# Side-chain changes in a minibinder against UPF0150 protein ssr1258

Target, the bacterial UPF0150 protein ssr1258: MNKQEFYVLIERDEDGIYIGEVPQLKACYSQGETIDELMQNIREVIELCLEEIELESTSEFIGIQKVVV

Starting binder, 92 residues: GKKSRKFDKVDEELLERVEEIIEEYAEALDEGDEDLSEYDLDEAEELAEFAIDYAEENRHRRLSRFTIDVALAAHKLARLVKRIREALARRQ

Predicted starting complex, target first:
Amino acid sequence: MNKQEFYVLIERDEDGIYIGEVPQLKACYSQGETIDELMQNIREVIELCLEEIELESTSEFIGIQKVVV
Amino acid sequence: GKKSRKFDKVDEELLERVEEIIEEYAEALDEGDEDLSEYDLDEAEELAEFAIDYAEENRHRRLSRFTIDVALAAHKLARLVKRIREALARRQ
């Protein structure tokens, strides 16, 4: 059993809607009026992608790191 | 039937077409439709790939509800195409 962790990049658009993107998967996006709703929705899209996934890249995704400047 | 390559633009009409195909394919799988071999799965896969490529090119800086909806629909269609192919393989 592979442990697979996915990262969701979250931003809030001009209308206050949360937009999520999973950089590890092709065109894996969703939205929600709250972060909780976004996470529920994006999980569905991740599961869809995993059922059809093919190796999309030779690079390995390691993670997302915050840098304070 | 004729294989069509009318995917030159992703718009509301194309999204509606994808959603109609999703509904049709999902129903066929659920009911065990005997006519699964009549579906043009290659064209449906090409449509899903076209829509996915569109959504990838319009990533989050330009993401609209439409682009998100297109991406979701395209992934659903790709999954259904795979499941129908698996069902057909089981019937040999």

The target site spanned strands carrying Ile19, Tyr29 and Gln31, a loop at Lys26 and Ala27, and a helical stretch from Val45 to Glu52. The binder met it with helix 2, helix 3 and the loop between them. All structures and outcomes here were computed, not measured.

Each trial was compared with the parent, the best design up to that point. Changed residues belong to the binder, and their contact partners to the target.

## Trial 1: Asp69 to Asn

Asp69, in helix 3, had no steady target contact. Changing it to Asn gave a predicted gain and became the parent. Asn69 only grazed Gln31, but binder Arg65 gained a salt bridge to Asp13. Removing a negative charge may have eased the approach to an acidic target.

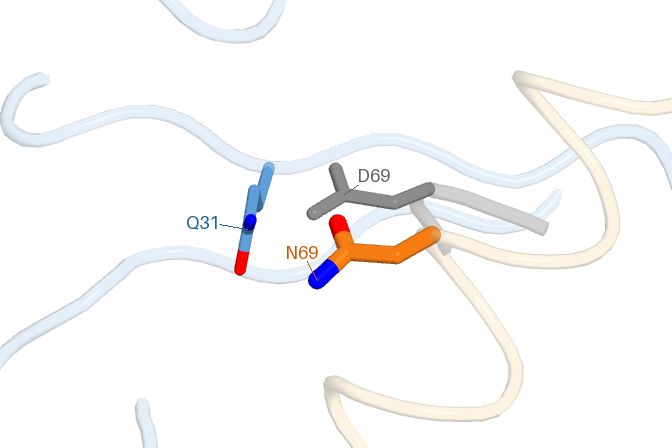
Asp69 to Asn beside Gln31, with the old side chain gray, the new one orange and target residues blue. These views use one predicted model apiece and draw its polar contacts as dashes; the discussion ignores those that don't recur across predictions.

## Trial 2: His75 to Arg

His75, in helix 3, hydrogen-bonded to Glu52 and the backbone of Lys26 and Ala27, and packed against Leu48, Cys49 and Glu52. Arg was expected to hurt and was dropped. It formed a salt bridge with Glu52 but gave up the Ala27 hydrogen bond, while binder Ala71 and Ala78 lost packing. A long, flexible side chain probably fitted less well than the ring.

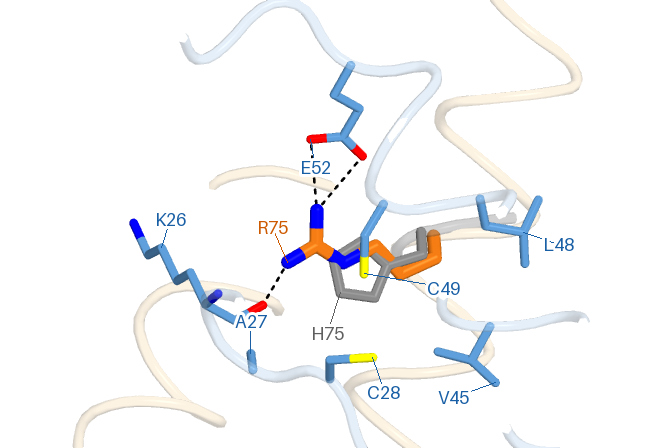
His75 to Arg among target Lys26, Ala27, Leu48, Cys49 and Glu52.

## Trial 3: Arg59 to Gln, Arg62 to Val, Arg65 to Leu, Ala71 to Asp

Arg59 in helix 2 formed a salt bridge with Glu21, Arg62 in the loop with Glu14, and Arg65 in helix 3 with Asp13 and Asp15. Ala71 lay against Ala27 and Tyr29.

The result was a large predicted loss, with no reliable placement on the target, and the parent stayed. Removing three positive charges and putting a carboxylate at a packed position could both have contributed, but no change was isolated.

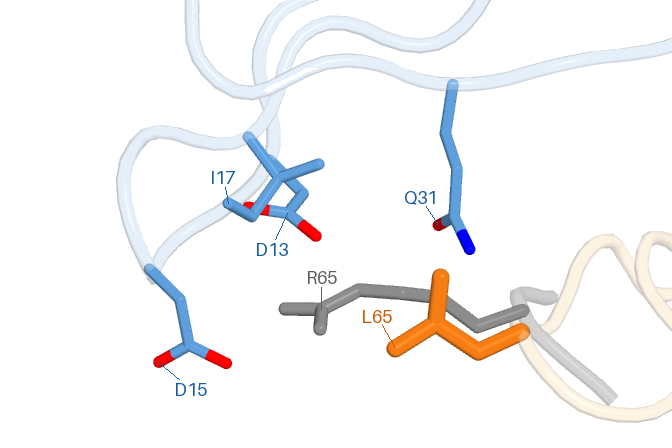
Arg65 to Leu near target Asp13, Asp15, Ile17 and Gln31, with the variant laid onto the parent's pose.

## Trial 4: Ala78 to Leu

Ala78, in helix 3, rested against Glu52. Leu brought a predicted gain and was carried forward. It kept the same partner, perhaps covering more of the glutamate's aliphatic stem. The gain came even though binder Arg65 lost its bridge to Asp13.

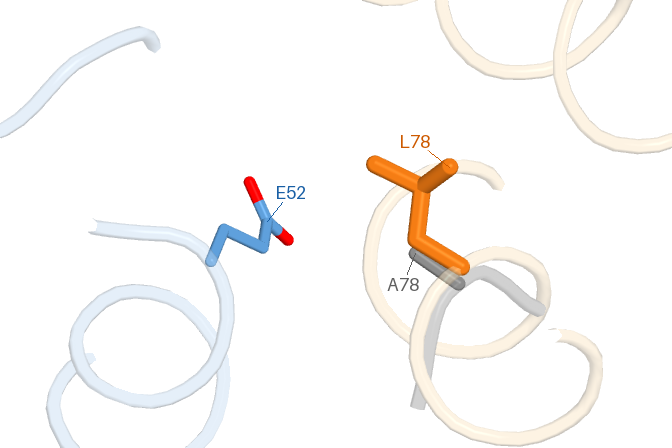
Ala78 to Leu beside target Glu52.

## Trial 5: His75 to Arg

In the new parent, His75 still linked the Lys26 and Ala27 backbone to the target helix. Arg again produced a predicted loss and was set aside. Its salt bridge to Glu52 apparently could not make up for the missing Ala27 hydrogen bond.

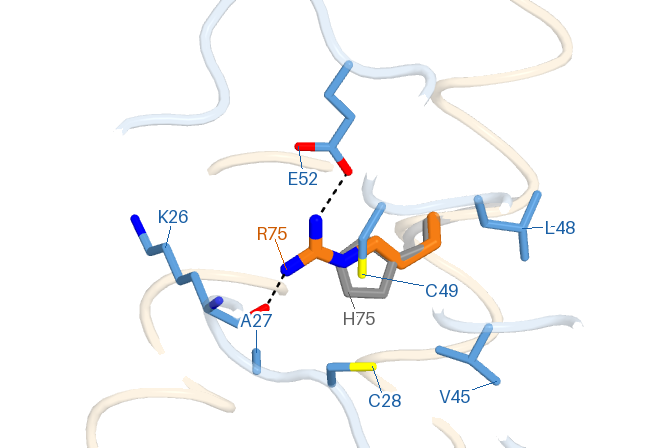
His75 to Arg between target Lys26 and Ala27 and the helix bearing Glu52.

## Trial 6: Arg65 to Tyr, Ile68 to Met, Leu72 to Phe, His75 to Thr

Along helix 3, Arg65 paired with Asp15, Ile68 packed on Ile19, Tyr29 and Ser30, Leu72 brushed Val45 and Leu48, and His75 made its hydrogen bonds.

Together the changes were expected to hurt badly and were discarded. No dependable pose emerged. Thr was probably too short to replace the histidine, though any of the four could have mattered.

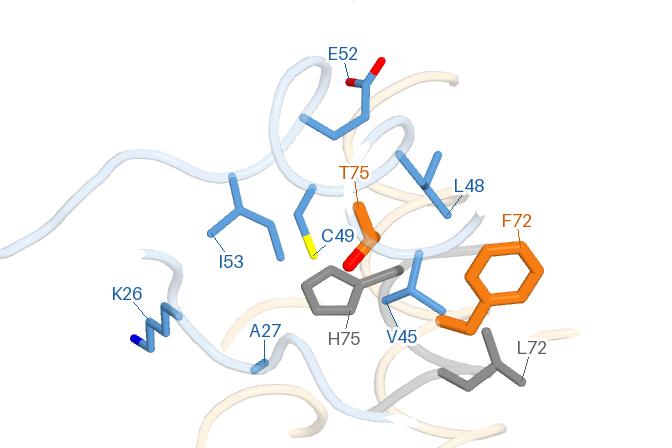
His75 to Thr and Leu72 to Phe near target Lys26, Ala27, Val45, Leu48 and Glu52.

## Trial 7: His75 to Trp

His75 donated or accepted hydrogen bonds with Lys26, Ala27 and Glu52. With Trp, predicted binding was about the same, so His stayed. The indole kept only the Ala27 backbone bond and packed on Lys26, Cys49, Glu52 and Ile53. Trp and His shared that bond and Arg lacked it, suggesting that a ring able to reach Ala27 suited this spot.

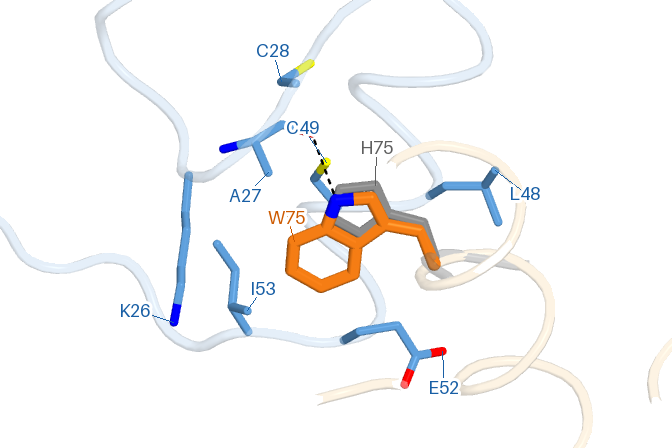
His75 to Trp among target Lys26, Ala27, Cys49, Glu52 and Ile53.

## Trial 8: Ala71 to Ser

Ala71, in helix 3, packed on Tyr29. Ser left the prediction essentially unchanged and was not kept. It touched both Ala27 and Tyr29, so a small, uncharged polar group seemed to fit.

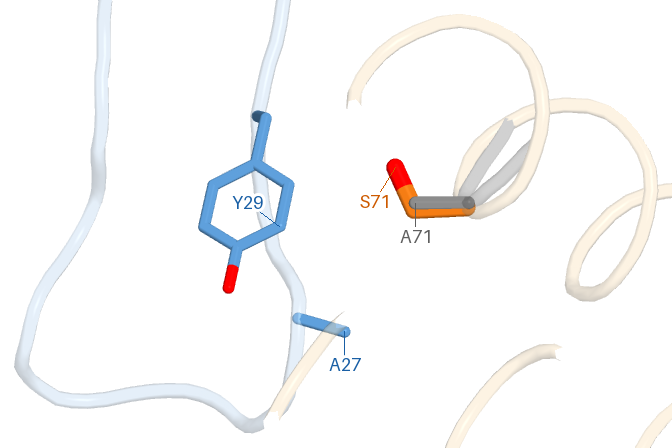
Ala71 to Ser beside target Ala27 and Tyr29.

## Trial 9: Leu63 to Phe

Leu63, in the loop before helix 3, lay on Ile19 and Tyr29. Phe was expected neither to help nor to hurt, and Leu remained. The ring met the same partners, suggesting that either hydrophobic shape could cover this patch.

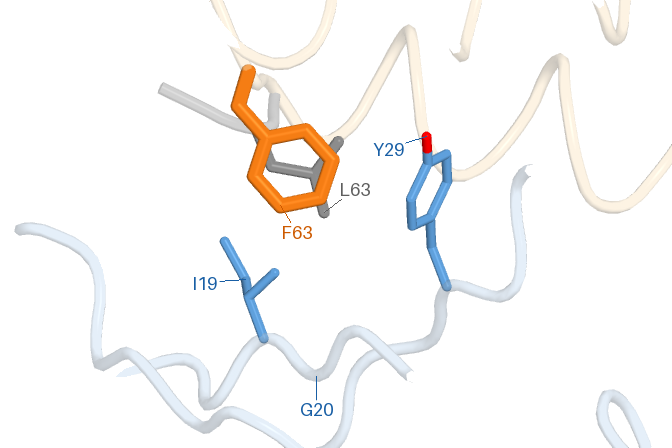
Leu63 to Phe near target Ile19, Gly20 and Tyr29.

## Trial 10: Arg59 to His

Arg59 packed on Glu21 and Tyr29 and formed a salt bridge with Glu21. His made no clear predicted difference and was not adopted. It hydrogen-bonded to Glu21 and still touched Tyr29, so a full positive charge appeared dispensable here.

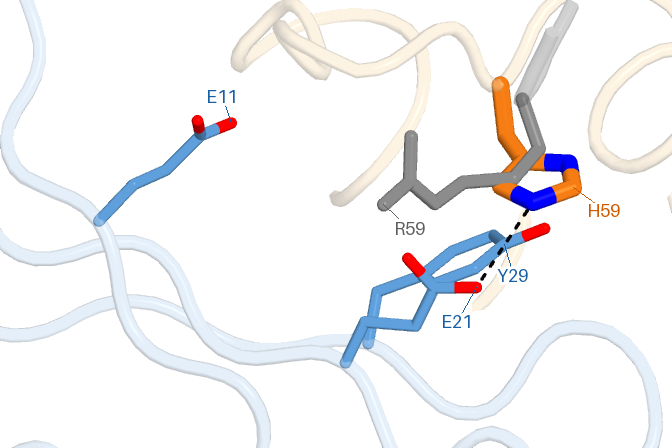
Arg59 to His near target Glu11, Glu21 and Tyr29.

## Trial 11: Thr67 to Ser

Thr67, in helix 3, only skimmed Tyr29. The prediction held level with Ser, and the parent stood. Ser made the same marginal contact, so the lost methyl group had probably contributed little.

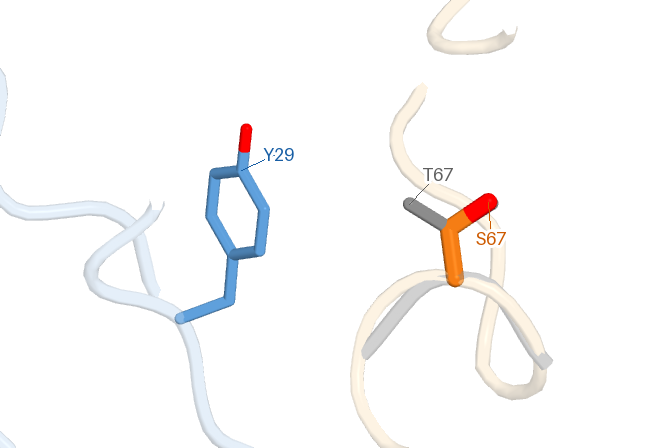
Thr67 to Ser beside target Tyr29.

## Trial 12: Arg79 to Val

Arg79, in helix 3, packed on Leu48 and Glu51 and formed a salt bridge with Glu51. Val gave a predicted gain and entered the parent. It lost the bridge but packed on Leu48, Glu51 and Glu52. Compact nonpolar contact with this helix may have been worth more than a flexible ion pair.

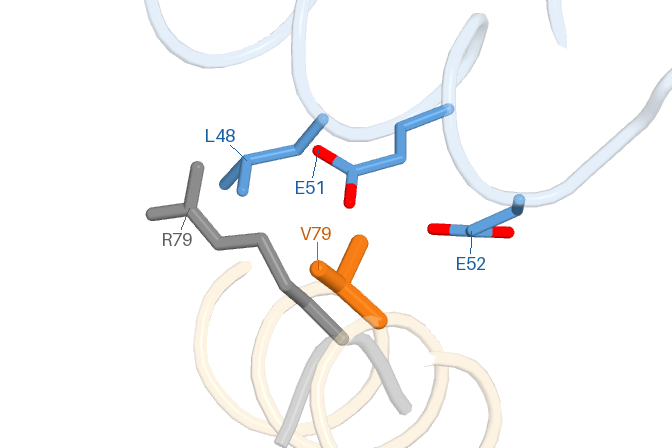
Arg79 to Val against target Leu48, Glu51 and Glu52.

## Trial 13: His75 to Arg

With Val79 now one turn away, His75 retained its hydrogen bonds and packed on Cys49 and Glu52. This time Arg caused a large predicted loss, and His stayed. Arg again paired with Glu52 and missed the Ala27 backbone, despite new contacts from binder helix 2. The contacts did not explain why the penalty grew.

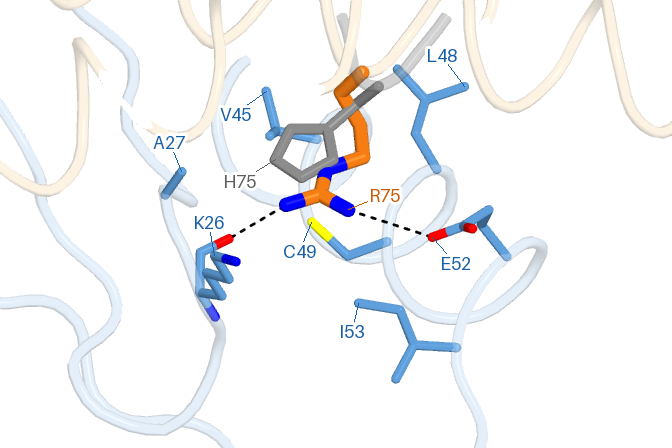
His75 to Arg near target Lys26, Ala27, Leu48, Cys49 and Glu52.

## Trial 14: Glu19 to Arg

Binder Glu19, in helix 1, had no steady contact with the target. Reversing its charge was neutral in the prediction and was not retained. Arg19 found no partner either, presumably being too far from the interface.

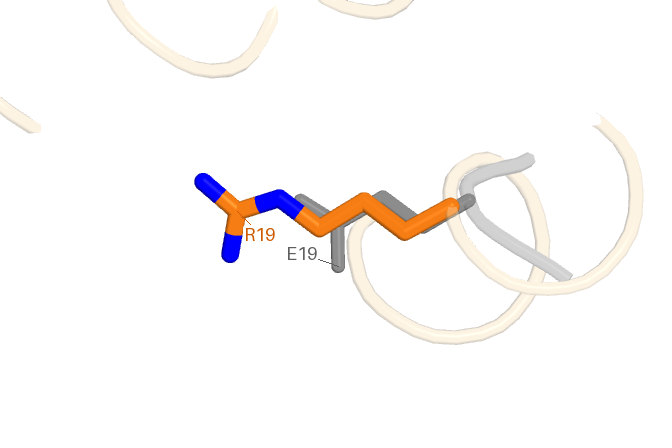
Glu19 to Arg, with no target residue close enough to draw.

## Trial 15: Ile52 to Val

Binder Ile52, in helix 2, packed on Lys26. Val was predicted to bind about equally, so Ile remained. The shorter branched side chain still reached Lys26, which probably made the extra carbon unnecessary.

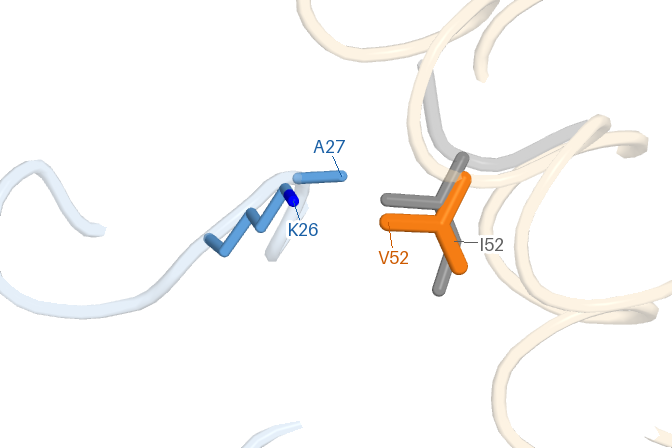
Ile52 to Val near target Lys26 and Ala27.

## Trial 16: Arg62 to Glu

Arg62, in the loop, formed salt bridges with Asp13 and Glu14. Glu brought neither a predicted gain nor a loss and was left out. It had no steady target contact, suggesting that those ion pairs had added little, perhaps because water competed for them.

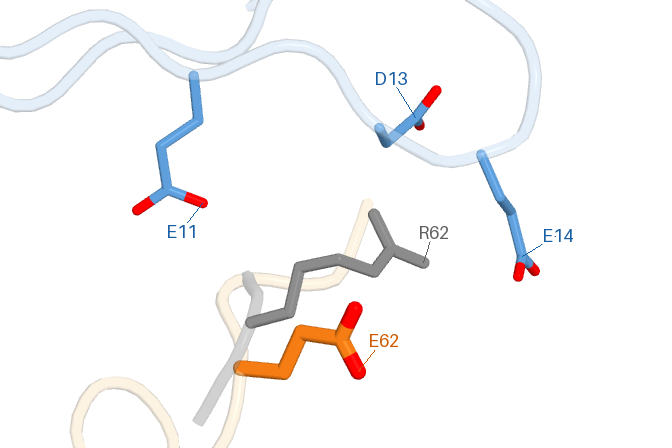
Arg62 to Glu near target Glu11, Asp13 and Glu14.

## Trial 17: Ala55 to Asn, Glu56 to Asn, Arg65 to Tyr, Ile68 to Val

In helix 2, Ala55 grazed Ala27 and Tyr29, while Glu56 packed on Lys26 and Ala27. In helix 3, Arg65 brushed Gln31, and Ile68 lay across Ile19, Tyr29 and Ser30.

The combination was expected to hurt severely and was dropped. Val68 no longer reached Ile19, and both asparagines and Tyr65 made only glancing contacts. Thinner packing on the strands and loop was a plausible cause, though the changes could not be separated.

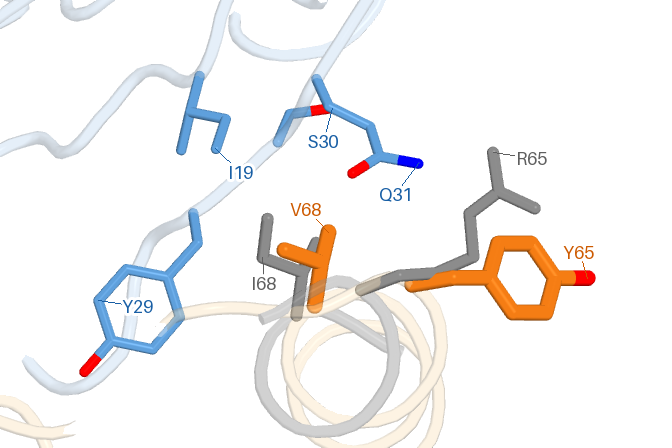
Ile68 to Val and Arg65 to Tyr near target Ile19, Tyr29, Ser30 and Gln31.

## Trial 18: Ser4 to Leu, Leu36 to Ile, Arg59 to Ala, Leu72 to Ile

Ser4 and Leu36 sat in loops without steady target contacts. Arg59 packed on Tyr29, and Leu72 lightly touched Val45 and Leu48.

The set yielded a predicted gain, and all four changes were carried forward. Leu4 and Ile36 made no steady contacts, Ala59 still met Tyr29, Ile72 packed on Val45, and binder Lys76 gained packing on Leu48. A closer fit to the target helix may have helped, but no single change could take the credit.

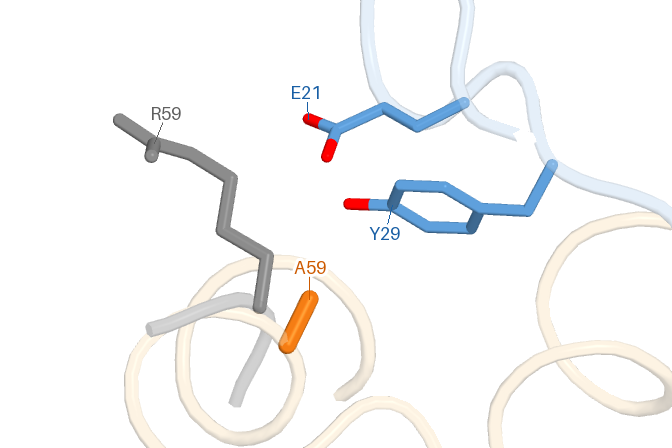
Arg59 to Ala near target Glu21 and Tyr29.

## Trial 19: Lys9 to Arg

Lys9, in a loop near the binder's N-terminus, had no steady target contact. Arg left predicted binding much as it was and was not kept. It preserved the charge and likewise found no partner.

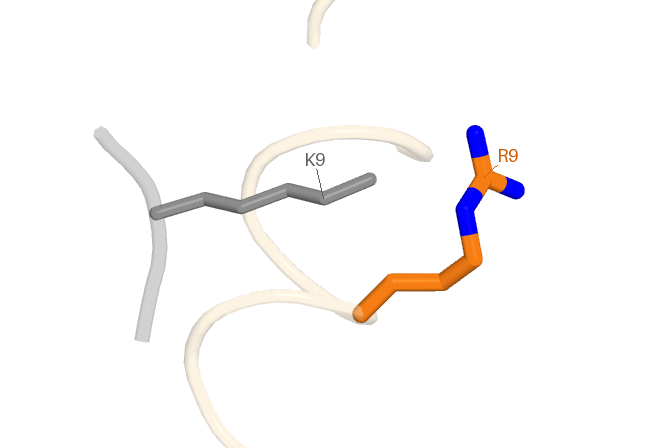
Lys9 to Arg, with the old binder laid onto the new pose and no target residue close enough to draw.

## The final design

The best design came from trial 18: GKKLRKFDKVDEELLERVEEIIEEYAEALDEGDEDISEYDLDEAEELAEFAIDYAEENAHRRLSRFTINVAIAAHKLLVLVKRIREALARRQ

It carried Leu4, Ile36, Ala59, Asn69, Ile72, Leu78 and Val79. Its interface was modelled with confidence, and its predicted gain over the start was large.

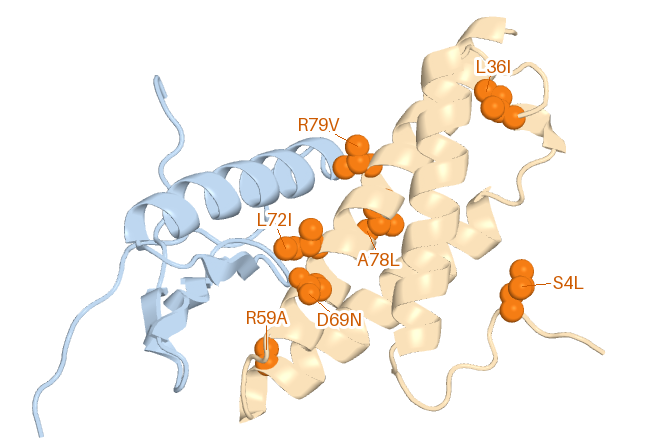
The final complex, with the target pale blue, the binder pale orange and side chains that differ from the start as orange spheres.

## What the predictions favor against this target

The predictions favored a hydrogen-bonding ring at binder position 75, between the target's Lys26–Ala27 loop and its helix. His and Trp both served, whereas Arg was expected to hurt in every parent tested. Along the target helix, they favored nonpolar side chains, with Leu78 on Glu52 and Val79 on Leu48 and Glu51. Ile72 on Val45 fitted that pattern but was never tested alone.

On the strands, the favored design covered target Ile19 and Tyr29 with binder Leu63 and Ile68. Position 63 also accepted Phe, position 71 accepted Ala or Ser, and neutral Asn was preferred to Asp at 69. Binder Ile52 and Glu56 held target Lys26, while binder Arg65 and Arg83 paired with target Asp15 and Glu51.

The salt bridges from positions 59, 62 and 79 each appeared dispensable, so the predictions argued against trading a close fit for charge pairing. They also advised caution with combined changes that strip several arginines while adding Asp71, or that replace Arg65 and Ile68 together, although the individual causes of those predicted losses remained unresolved.